# Editing a nanobody against a Rathayibacter hydrolase

The target is a HAD-IA family hydrolase from Rathayibacter.

Target sequence: MRSPRSRRCTSASASSAGPAERAVLRLALFDLDDTLFAHARAVREGIVAHTSALGAAYSADPLDVQRRWHLLEEEHYHRYLSGELDFEGQRRARATAFAAQAGVTLTPEEASSWFREYLDHYVAAWALHDDALPVLDRLDAAGIRIGVVTNGVLDVQLAKIEGLGLADRIEHVIASGDVGVAKPDALIFAIACDRFGVAPGDALYVGDRLGTDAIGAAAAGLRGVWLDRVGGPEHGRELPPEALALDVRRVGSLDALDAQLELRRA

Starting nanobody, numbered sequentially rather than by an antibody scheme: EVQLVESGGGLVQPGGSLTLSCAASGFDYVPDVMAWYRQAPGKKRELVAGILSNGFAFYMDSVKGRFTISRDNAKNSVYLQMNSLRAEDTAVYYCAAKLLFDEDLGYWGQGTLVTVSS

Computed backbone of the complex, before any changes:
Amino acid sequence: MRSPRSRRCTSASASSAGPAERAVLRLALFDLDDTLFAHARAVREGIVAHTSALGAAYSADPLDVQRRWHLLEEEHYHRYLSGELDFEGQRRARATAFAAQAGVTLTPEEASSWFREYLDHYVAAWALHDDALPVLDRLDAAGIRIGVVTNGVLDVQLAKIEGLGLADRIEHVIASGDVGVAKPDALIFAIACDRFGVAPGDALYVGDRLGTDAIGAAAAGLRGVWLDRVGGPEHGRELPPEALALDVRRVGSLDALDAQLELRRA
Amino acid sequence: EVQLVESGGGLVQPGGSLTLSCAASGFDYVPDVMAWYRQAPGKKRELVAGILSNGFAFYMDSVKGRFTISRDNAKNSVYLQMNSLRAEDTAVYYCAAKLLFDEDLGYWGQGTLVTVSS
Repeated sequence: MRSPRSRRCTSASASSAGPAERAVLRLALFDLDDTLFAHARAVREGIVAHTSALGAAYSADPLDVQRRWHLLEEEHYHRYLSGELDFEGQRRARATAFAAQAGVTLTPEEASSWFREYLDHYVAAWALHDDALPVLDRLDAAGIRIGVVTNGVLDVQLAKIEGLGLADRIEHVIASGDVGVAKPDALIFAIACDRFGVAPGDALYVGDRLGTDAIGAAAAGLRGVWLDRVGGPEHGRELPPEALALDVRRVGSLDALDAQLELRRA
Repeated sequence: EVQLVESGGGLVQPGGSLTLSCAASGFDYVPDVMAWYRQAPGKKRELVAGILSNGFAFYMDSVKGRFTISRDNAKNSVYLQMNSLRAEDTAVYYCAAKLLFDEDLGYWGQGTLVTVSS
């Protein structure tokens, strides 16, 4: 007669909460431009509004206006990066070249004024992406703290945050111009996590630049998410082996972020 | 040659008020952003308030409701009205002028001291 093995080990102990709850997200960090803030849209709408306000000499198809402005930015910003022009000089060159296409000659001072008037239209066109507030509301409801990490000057980024109505939703803004180090350097992500008192492994980072944002954050120990928006500069790019090794995730919108948050998994 | 010159600092009691002024010269254009920063002893310089050339103003939480920034583009001047001053407002206050999208830190004044002491 064989002793039966105990087959009735209580199956109640088998209902462990298991691997699905191994990580609790405490912090979500976002890039600002073209992640939450529709920067490229504000540029396109800004130049169309500006040229419409200038009148008949500038009358053209809005898509052509947007294309010409984009090409001038690419050309003259590279002249600034190479050291040929200073920052105001590249602005003057863009304004002068655009006006010349309409048969208008600008003095240097007129080119600066032309560009500043464009900037007024650009600022008036500031808007969040449609999925930005909904994701921030879901994060807040889940008790996840929210920050911004940006390559730029702090006062400019705070102007956007205030103007976009984000001030009550963003606890800290970490700007490269303020802390002296830029993305993708691991130090800026570490500074951000330290500002919140949160370990990198408990933080998510979302940005629209694969290398600067997603890979940079993942290399610093955060959960890196590449926001691959349709129409973005890197749209449809394959994840390189480094990103795959770092478990970088790809989403097409902030609405898809919930799966990466693991909020619905128990 | 660009110069920013702050004035209006001084000694004031808690609950008091001061107006800081900054005159910018040497620009042949209107700066996109003018801002006030401050640096307390042993601390890093921090933003206080800023204002765009179109008049849009923004403030750090620590001064919101107590400080008001304004600018006069014709004079290239920026002002900071500081009310309900507290001991923690003691610092050297710096004026800055910057362009949007420029990652350079911009142009800075030499600062004016504000001391809030009973």

Every structure here is predicted, and every verdict on binding is computed from those structures rather than measured.

## CDR3 and CDR1

What does L105P do to the nanobody's third binding loop, CDR3? The original leucine rests against the target's G177. The mutant scores above the starting design and becomes the current lead. The proline has no steady partner, and binder K98 loses its contact with target V153, so the contacts don't explain the gain. Proline restricts the backbone and may favor a useful loop shape.

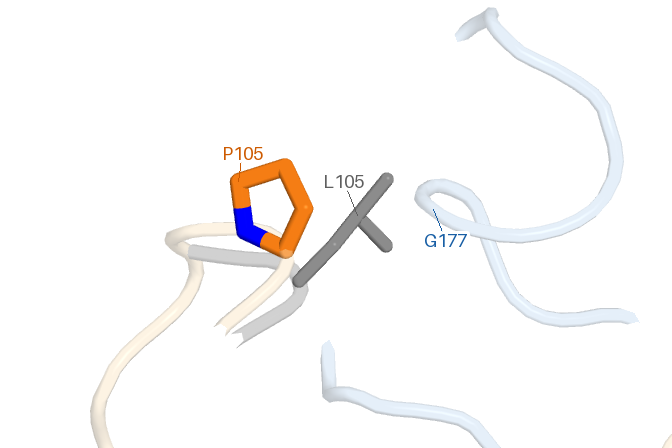
L105P beside target G177, with the old side chain in gray, the new one in orange and the target residue in blue. Throughout, dashed lines are the polar contacts of just the one model drawn; the text goes by what most predictions agree on, which may be fewer bonds.

How does D32N/K98R fare, with an edit at each of two salt bridges? In CDR1, D32 pairs with target R91, while in CDR3, K98 pairs with target D155. Predicted binding is weaker. R98 keeps its bridge, but neutral N32 instead touches target L119 and hydrogen-bonds to D120. Binder D28 also loses its bridge to target R92, and binder Y37 its hydrogen bond to target D155. These lost polar links may be the cost, though neither edit is tested alone.

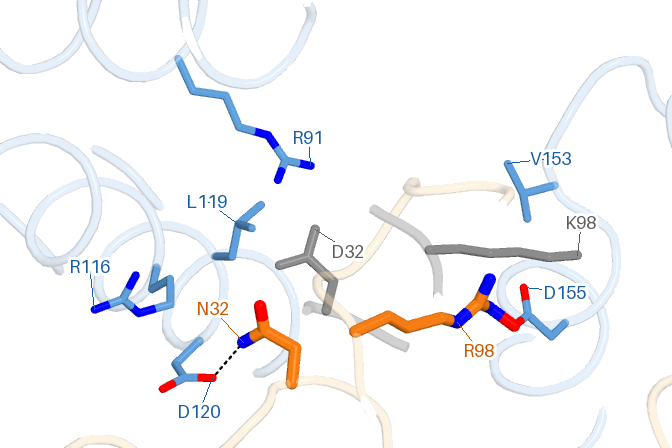
D32N/K98R with target R91, L119, D120 and D155.

What about P31E/D102G? P31 in CDR1 has no consistent target contact, while D102 in CDR3 hydrogen-bonds to target Y80 and lies against F87. This mutant scores far below the current lead. It cannot be placed reliably on the target, so there are no new contacts to read. Removing a proline and adding a glycine could loosen both loops.

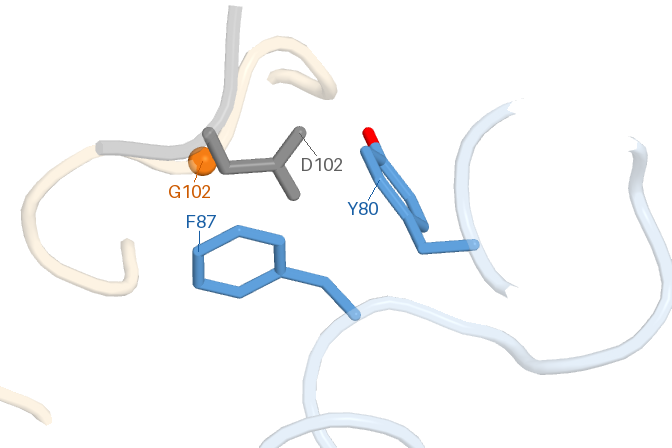
The D102G edit with target Y80 and F87.

## Around the target's R116 helix

Does the conservative pair V30T/S53N make a difference? Both old residues meet target R116, V30 of CDR1 through packing and S53 of CDR2 through a hydrogen bond. The pair weakens predicted binding. T30 makes a backbone hydrogen bond with R116, but N53 only grazes that arginine and target D120. Binder L47 and K98 also lose their packing with target L158 and D155. The original pair probably fits around the arginine better.

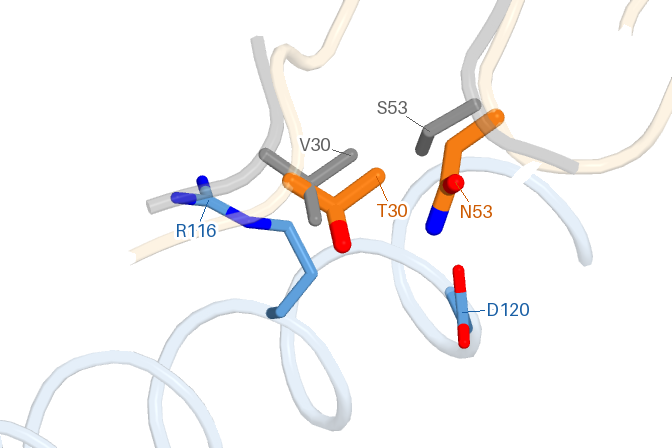
V30T/S53N with target R116 and D120.

What happens one position along CDR2, with N54H? The asparagine makes only glancing contact with target D120 and V123. The mutant scores below the current lead. Histidine does settle against V123, but the binder's framework residue L47 loses target L158. The larger ring may nudge the whole nanobody, trading one contact for another.

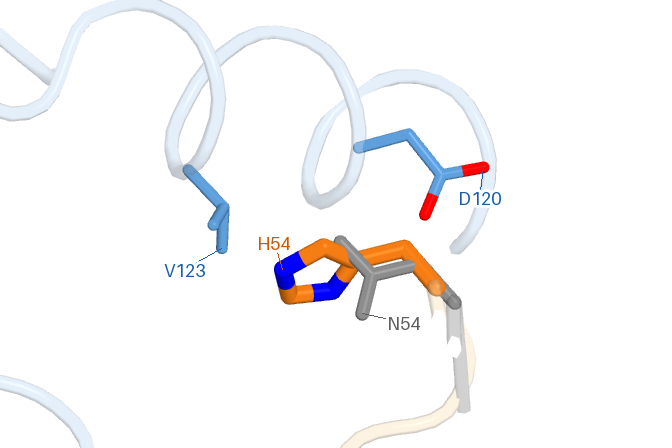
N54H with target D120 and V123.

How does the interface take a charge in CDR3, through L99E? The leucine lies against target F87, E88 and R91. Predicted binding comes out weaker. Glutamate keeps the F87 contact and forms salt bridges with target R91 and R116, but it also sits near the negative E88, and binder L47 again loses target L158. Repulsion and the cost of stripping water from a charge plausibly outweigh the new bridges.

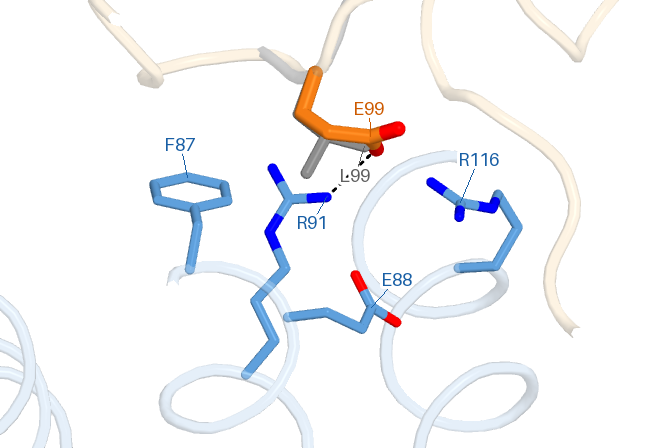
L99E among target F87, E88, R91 and R116.

## The tip of CDR3

What comes of reshaping the loop with L99G/L100F/D102K? L99 touches target F87, E88 and R91. L100 meets target L119 and V156 and makes a backbone hydrogen bond with R91, while D102 engages target Y80 and F87. Predicted binding is far stronger, and all three edits join L105P in the current lead.

F100 keeps target L119 and V156 and reaches V123 and W126 as well. G99 and K102 only brush the target, around V153. In CDR1, Y29 gains target F87, while D28 leaves target R92 for the neighborhood of D86 and E88. An aromatic ring covering more of a hydrophobic patch is an appealing explanation, perhaps with glycine giving the loop room to adjust, but this mutant cannot divide the credit.

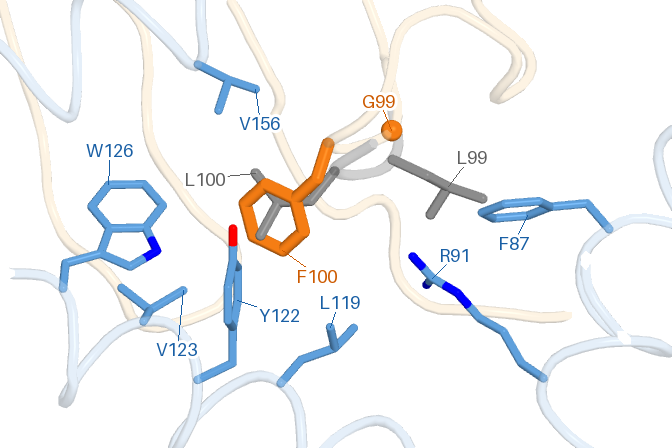
L99G/L100F with target F87, R91, L119, V123, W126 and V156.

What if F100L/K102D restores two original residues while G99 stays? F100 covers target L119, V123, W126 and V156, and K102 lightly touches target N151 and V153. The result scores far below the current lead. The nanobody shifts on the target, L100 retains only L119 and V156, and D102 skims target F87 and V153. Glycine at 99 evidently cannot deliver the earlier gain by itself.

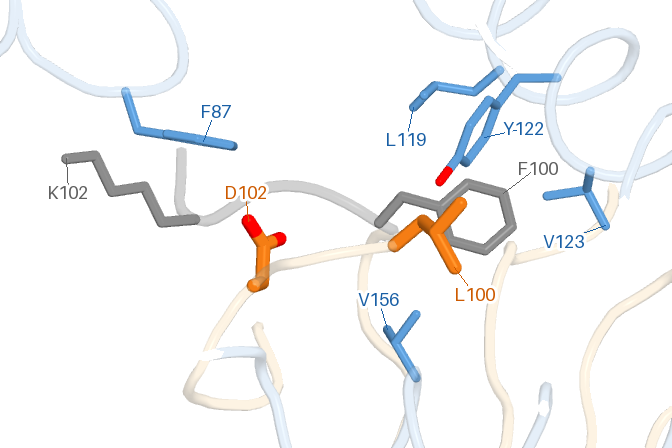
F100L/K102D with target F87, L119, Y122, V123 and V156, the earlier binder superimposed on the new pose.

How does V30W/F101M/D104Y do, moving aromatic rings to different sites? V30 touches target R116, F101 touches target H39, and D104 hydrogen-bonds to target Y77 while leaning on F87. Predicted binding is much weaker, and no dependable binding arrangement emerges. Crowding by the new rings, loss of the F101 ring or loss of the bonds to Y77 could each contribute.

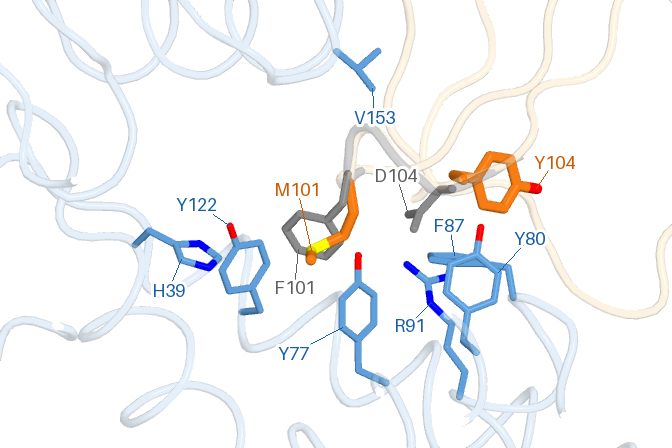
F101M/D104Y with target H39, Y77, F87 and Y122.

What does K102D do on its own? The lysine has only faint contact with target N151 and V153. The mutant scores far below the current lead and has no convincing placement on the target. Position 102 therefore matters greatly in this loop, for reasons its sparse contacts don't reveal. Reversing the charge puts a third acid beside the binder's E103 and D104, which might unsettle a loop already made flexible by G99.

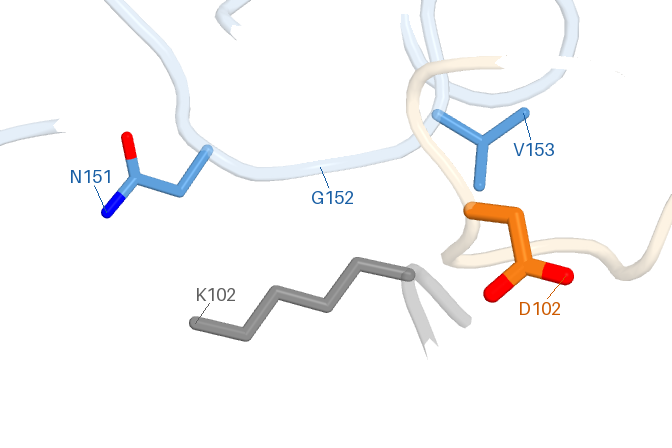
K102D overlaid on the earlier design's pose, with target N151, G152 and V153.

## Around the target's D155

Where does a pair of asparagines, K98N/G99N, leave the design? K98 lies against target D155 and forms a salt bridge with it, while G99 hardly reaches target V153 and V156. Predicted binding is stronger, so the current lead takes on both edits.

N98 hydrogen-bonds to target D155 and touches V153, and N99 meets target F87. In CDR1, V33 gains target D155, and D28 leaves the acidic D86 and E88 of the target to recover its bridge with R92. The benefit may come from this better charge pairing, or from a firmer loop without glycine.

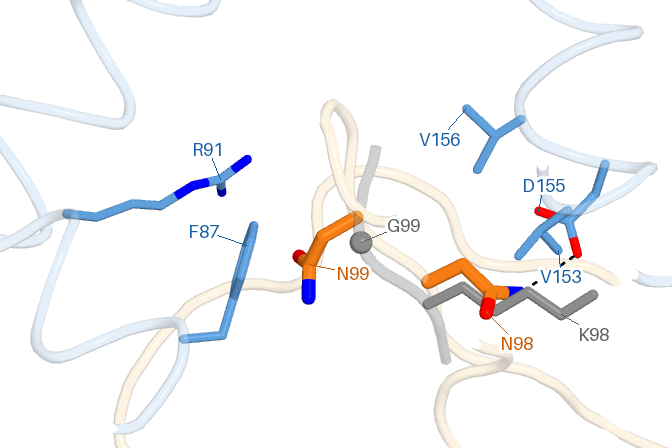
K98N/G99N with target F87, R91, V153, D155 and V156.

What is the effect of A96D at the base of CDR3? The small alanine sits just within reach of target D155. This single edit makes predicted binding far weaker. The new aspartate puts a negative charge close to D155, and repulsion is the likely cause. Although binder D104 gains a hydrogen bond to target Y80, binder M60, F101 and E103 lose target L158, V43 and G152, respectively.

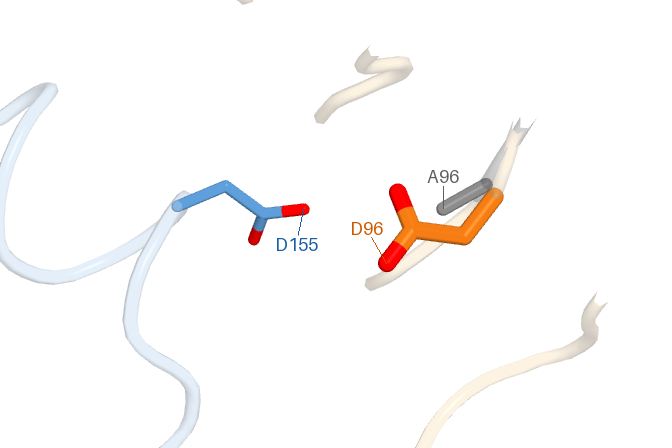
A96D beside target D155.

## The aromatic residues of CDR2 and CDR3

How does N54Y/F56I/F101L compare, adding one ring and removing two? N54 grazes target D120 and V123, and F56 lies over target E162 and G163. F101 nestles among target H39, V43, L119 and Y122, with a backbone hydrogen bond to Y77. The mutant scores far below the current lead.

Y54 now lies against target L119, D120 and V123, but I56 keeps only G163, and L101 leaves the phenylalanine's pocket to rest on target Y77 and F87. Binder V30 also loses target R116. Vacating that pocket is a plausible cause, though the other edits may share responsibility.

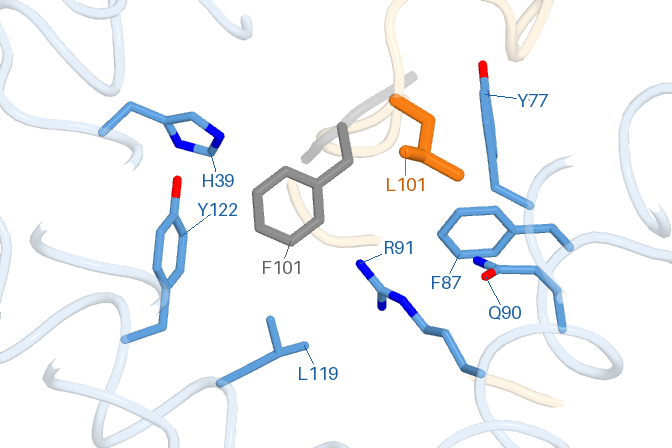
The F101L edit with target H39, Y77, F87, L119 and Y122.

And N98Y/F101I/K102A? N98 contacts target V153 and D155, F101 occupies the pocket by target H39 and Y122, and K102 now rests on target F87. Predicted binding is much weaker, with no trustworthy model of the complex. The cause cannot be singled out, but every mutant that replaces F101 has scored far lower, which suggests that its ring matters.

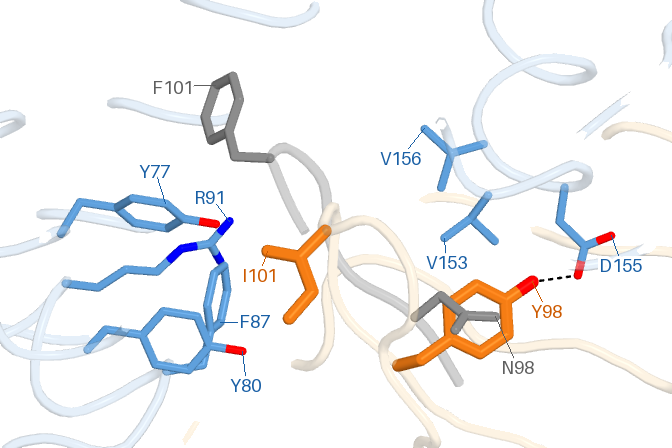
N98Y/F101I with target Y77, F87, V153 and D155.

What does F100L/K102D do with asparagines at 98 and 99? Here F100 touches target Y122, V123, W126 and V156 and has a backbone hydrogen bond with R91, while K102 leans on target F87. Predicted binding is essentially unchanged, and the current lead stays.

L100 keeps the backbone bond along with target Y122 and W126. D102 keeps target F87, and both it and binder D104 hydrogen-bond to target Y80. Binder L52 picks up target W126 and A159. The same edits were very costly alongside K98 and G99, so the asparagines may hold the loop in a shape that allows these compensating contacts.

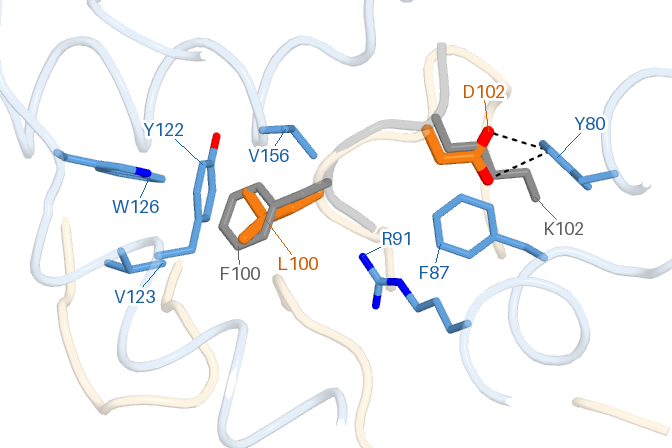
F100L/K102D with target Y80, F87, R91, Y122 and W126.

Does Y59H matter at the edge of CDR2? The tyrosine only brushes target E162. The mutant scores about level with the current lead and is not carried forward. Histidine touches E162 just as lightly and few contacts change elsewhere, as might be expected of a peripheral position.

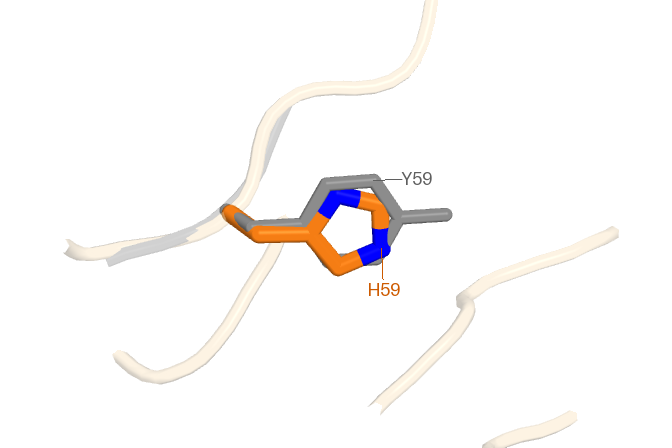
A close-up of Y59H on the binder.

## What this target wants from a binder

The best design overall carries K98N/L99N/L100F/D102K/L105P, all in CDR3. It scores far above the starting nanobody, and its interface is predicted with confidence.

Final sequence: EVQLVESGGGLVQPGGSLTLSCAASGFDYVPDVMAWYRQAPGKKRELVAGILSNGFAFYMDSVKGRFTISRDNAKNSVYLQMNSLRAEDTAVYYCAANNFFKEDPGYWGQGTLVTVSS

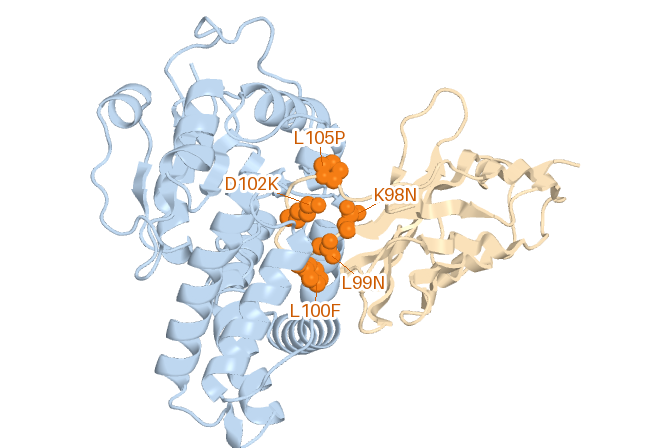
The whole final complex, with the target in pale blue, the binder in pale orange and side chains that differ from the start as orange spheres.

The predictions favor a hydrophobic CDR3 tip. Binder F101 fits among target H39, V43, L119 and Y122, although its replacements are only tested alongside other edits. Position 100 faces target Y122, V123, W126 and V156 and suits phenylalanine, paired with lysine at 102. Leucine and aspartate do about as well at those two positions once N98 and N99 are present. These neutral, polar residues are favored as a pair, as is proline at 105.

Around that core, the favored design keeps the acids D28 and D32 opposite target R92 and R91, and V30 against target R116. Binder Y37 and N98 offer hydrogen bonds to target D155, while the hydrophobic L47, F56, F58 and M60 cover the target helix running from D155 to G163.

The predictions disfavor acids at binder 96 and 99, near target D155 and E88, and at 102 when the loop carries K98 and G99. Larger residues at 53 and 54 bring no predicted benefit in the mutants tried. An added contact or salt bridge can accompany weaker predicted binding, so each edit is best judged within the loop that carries it.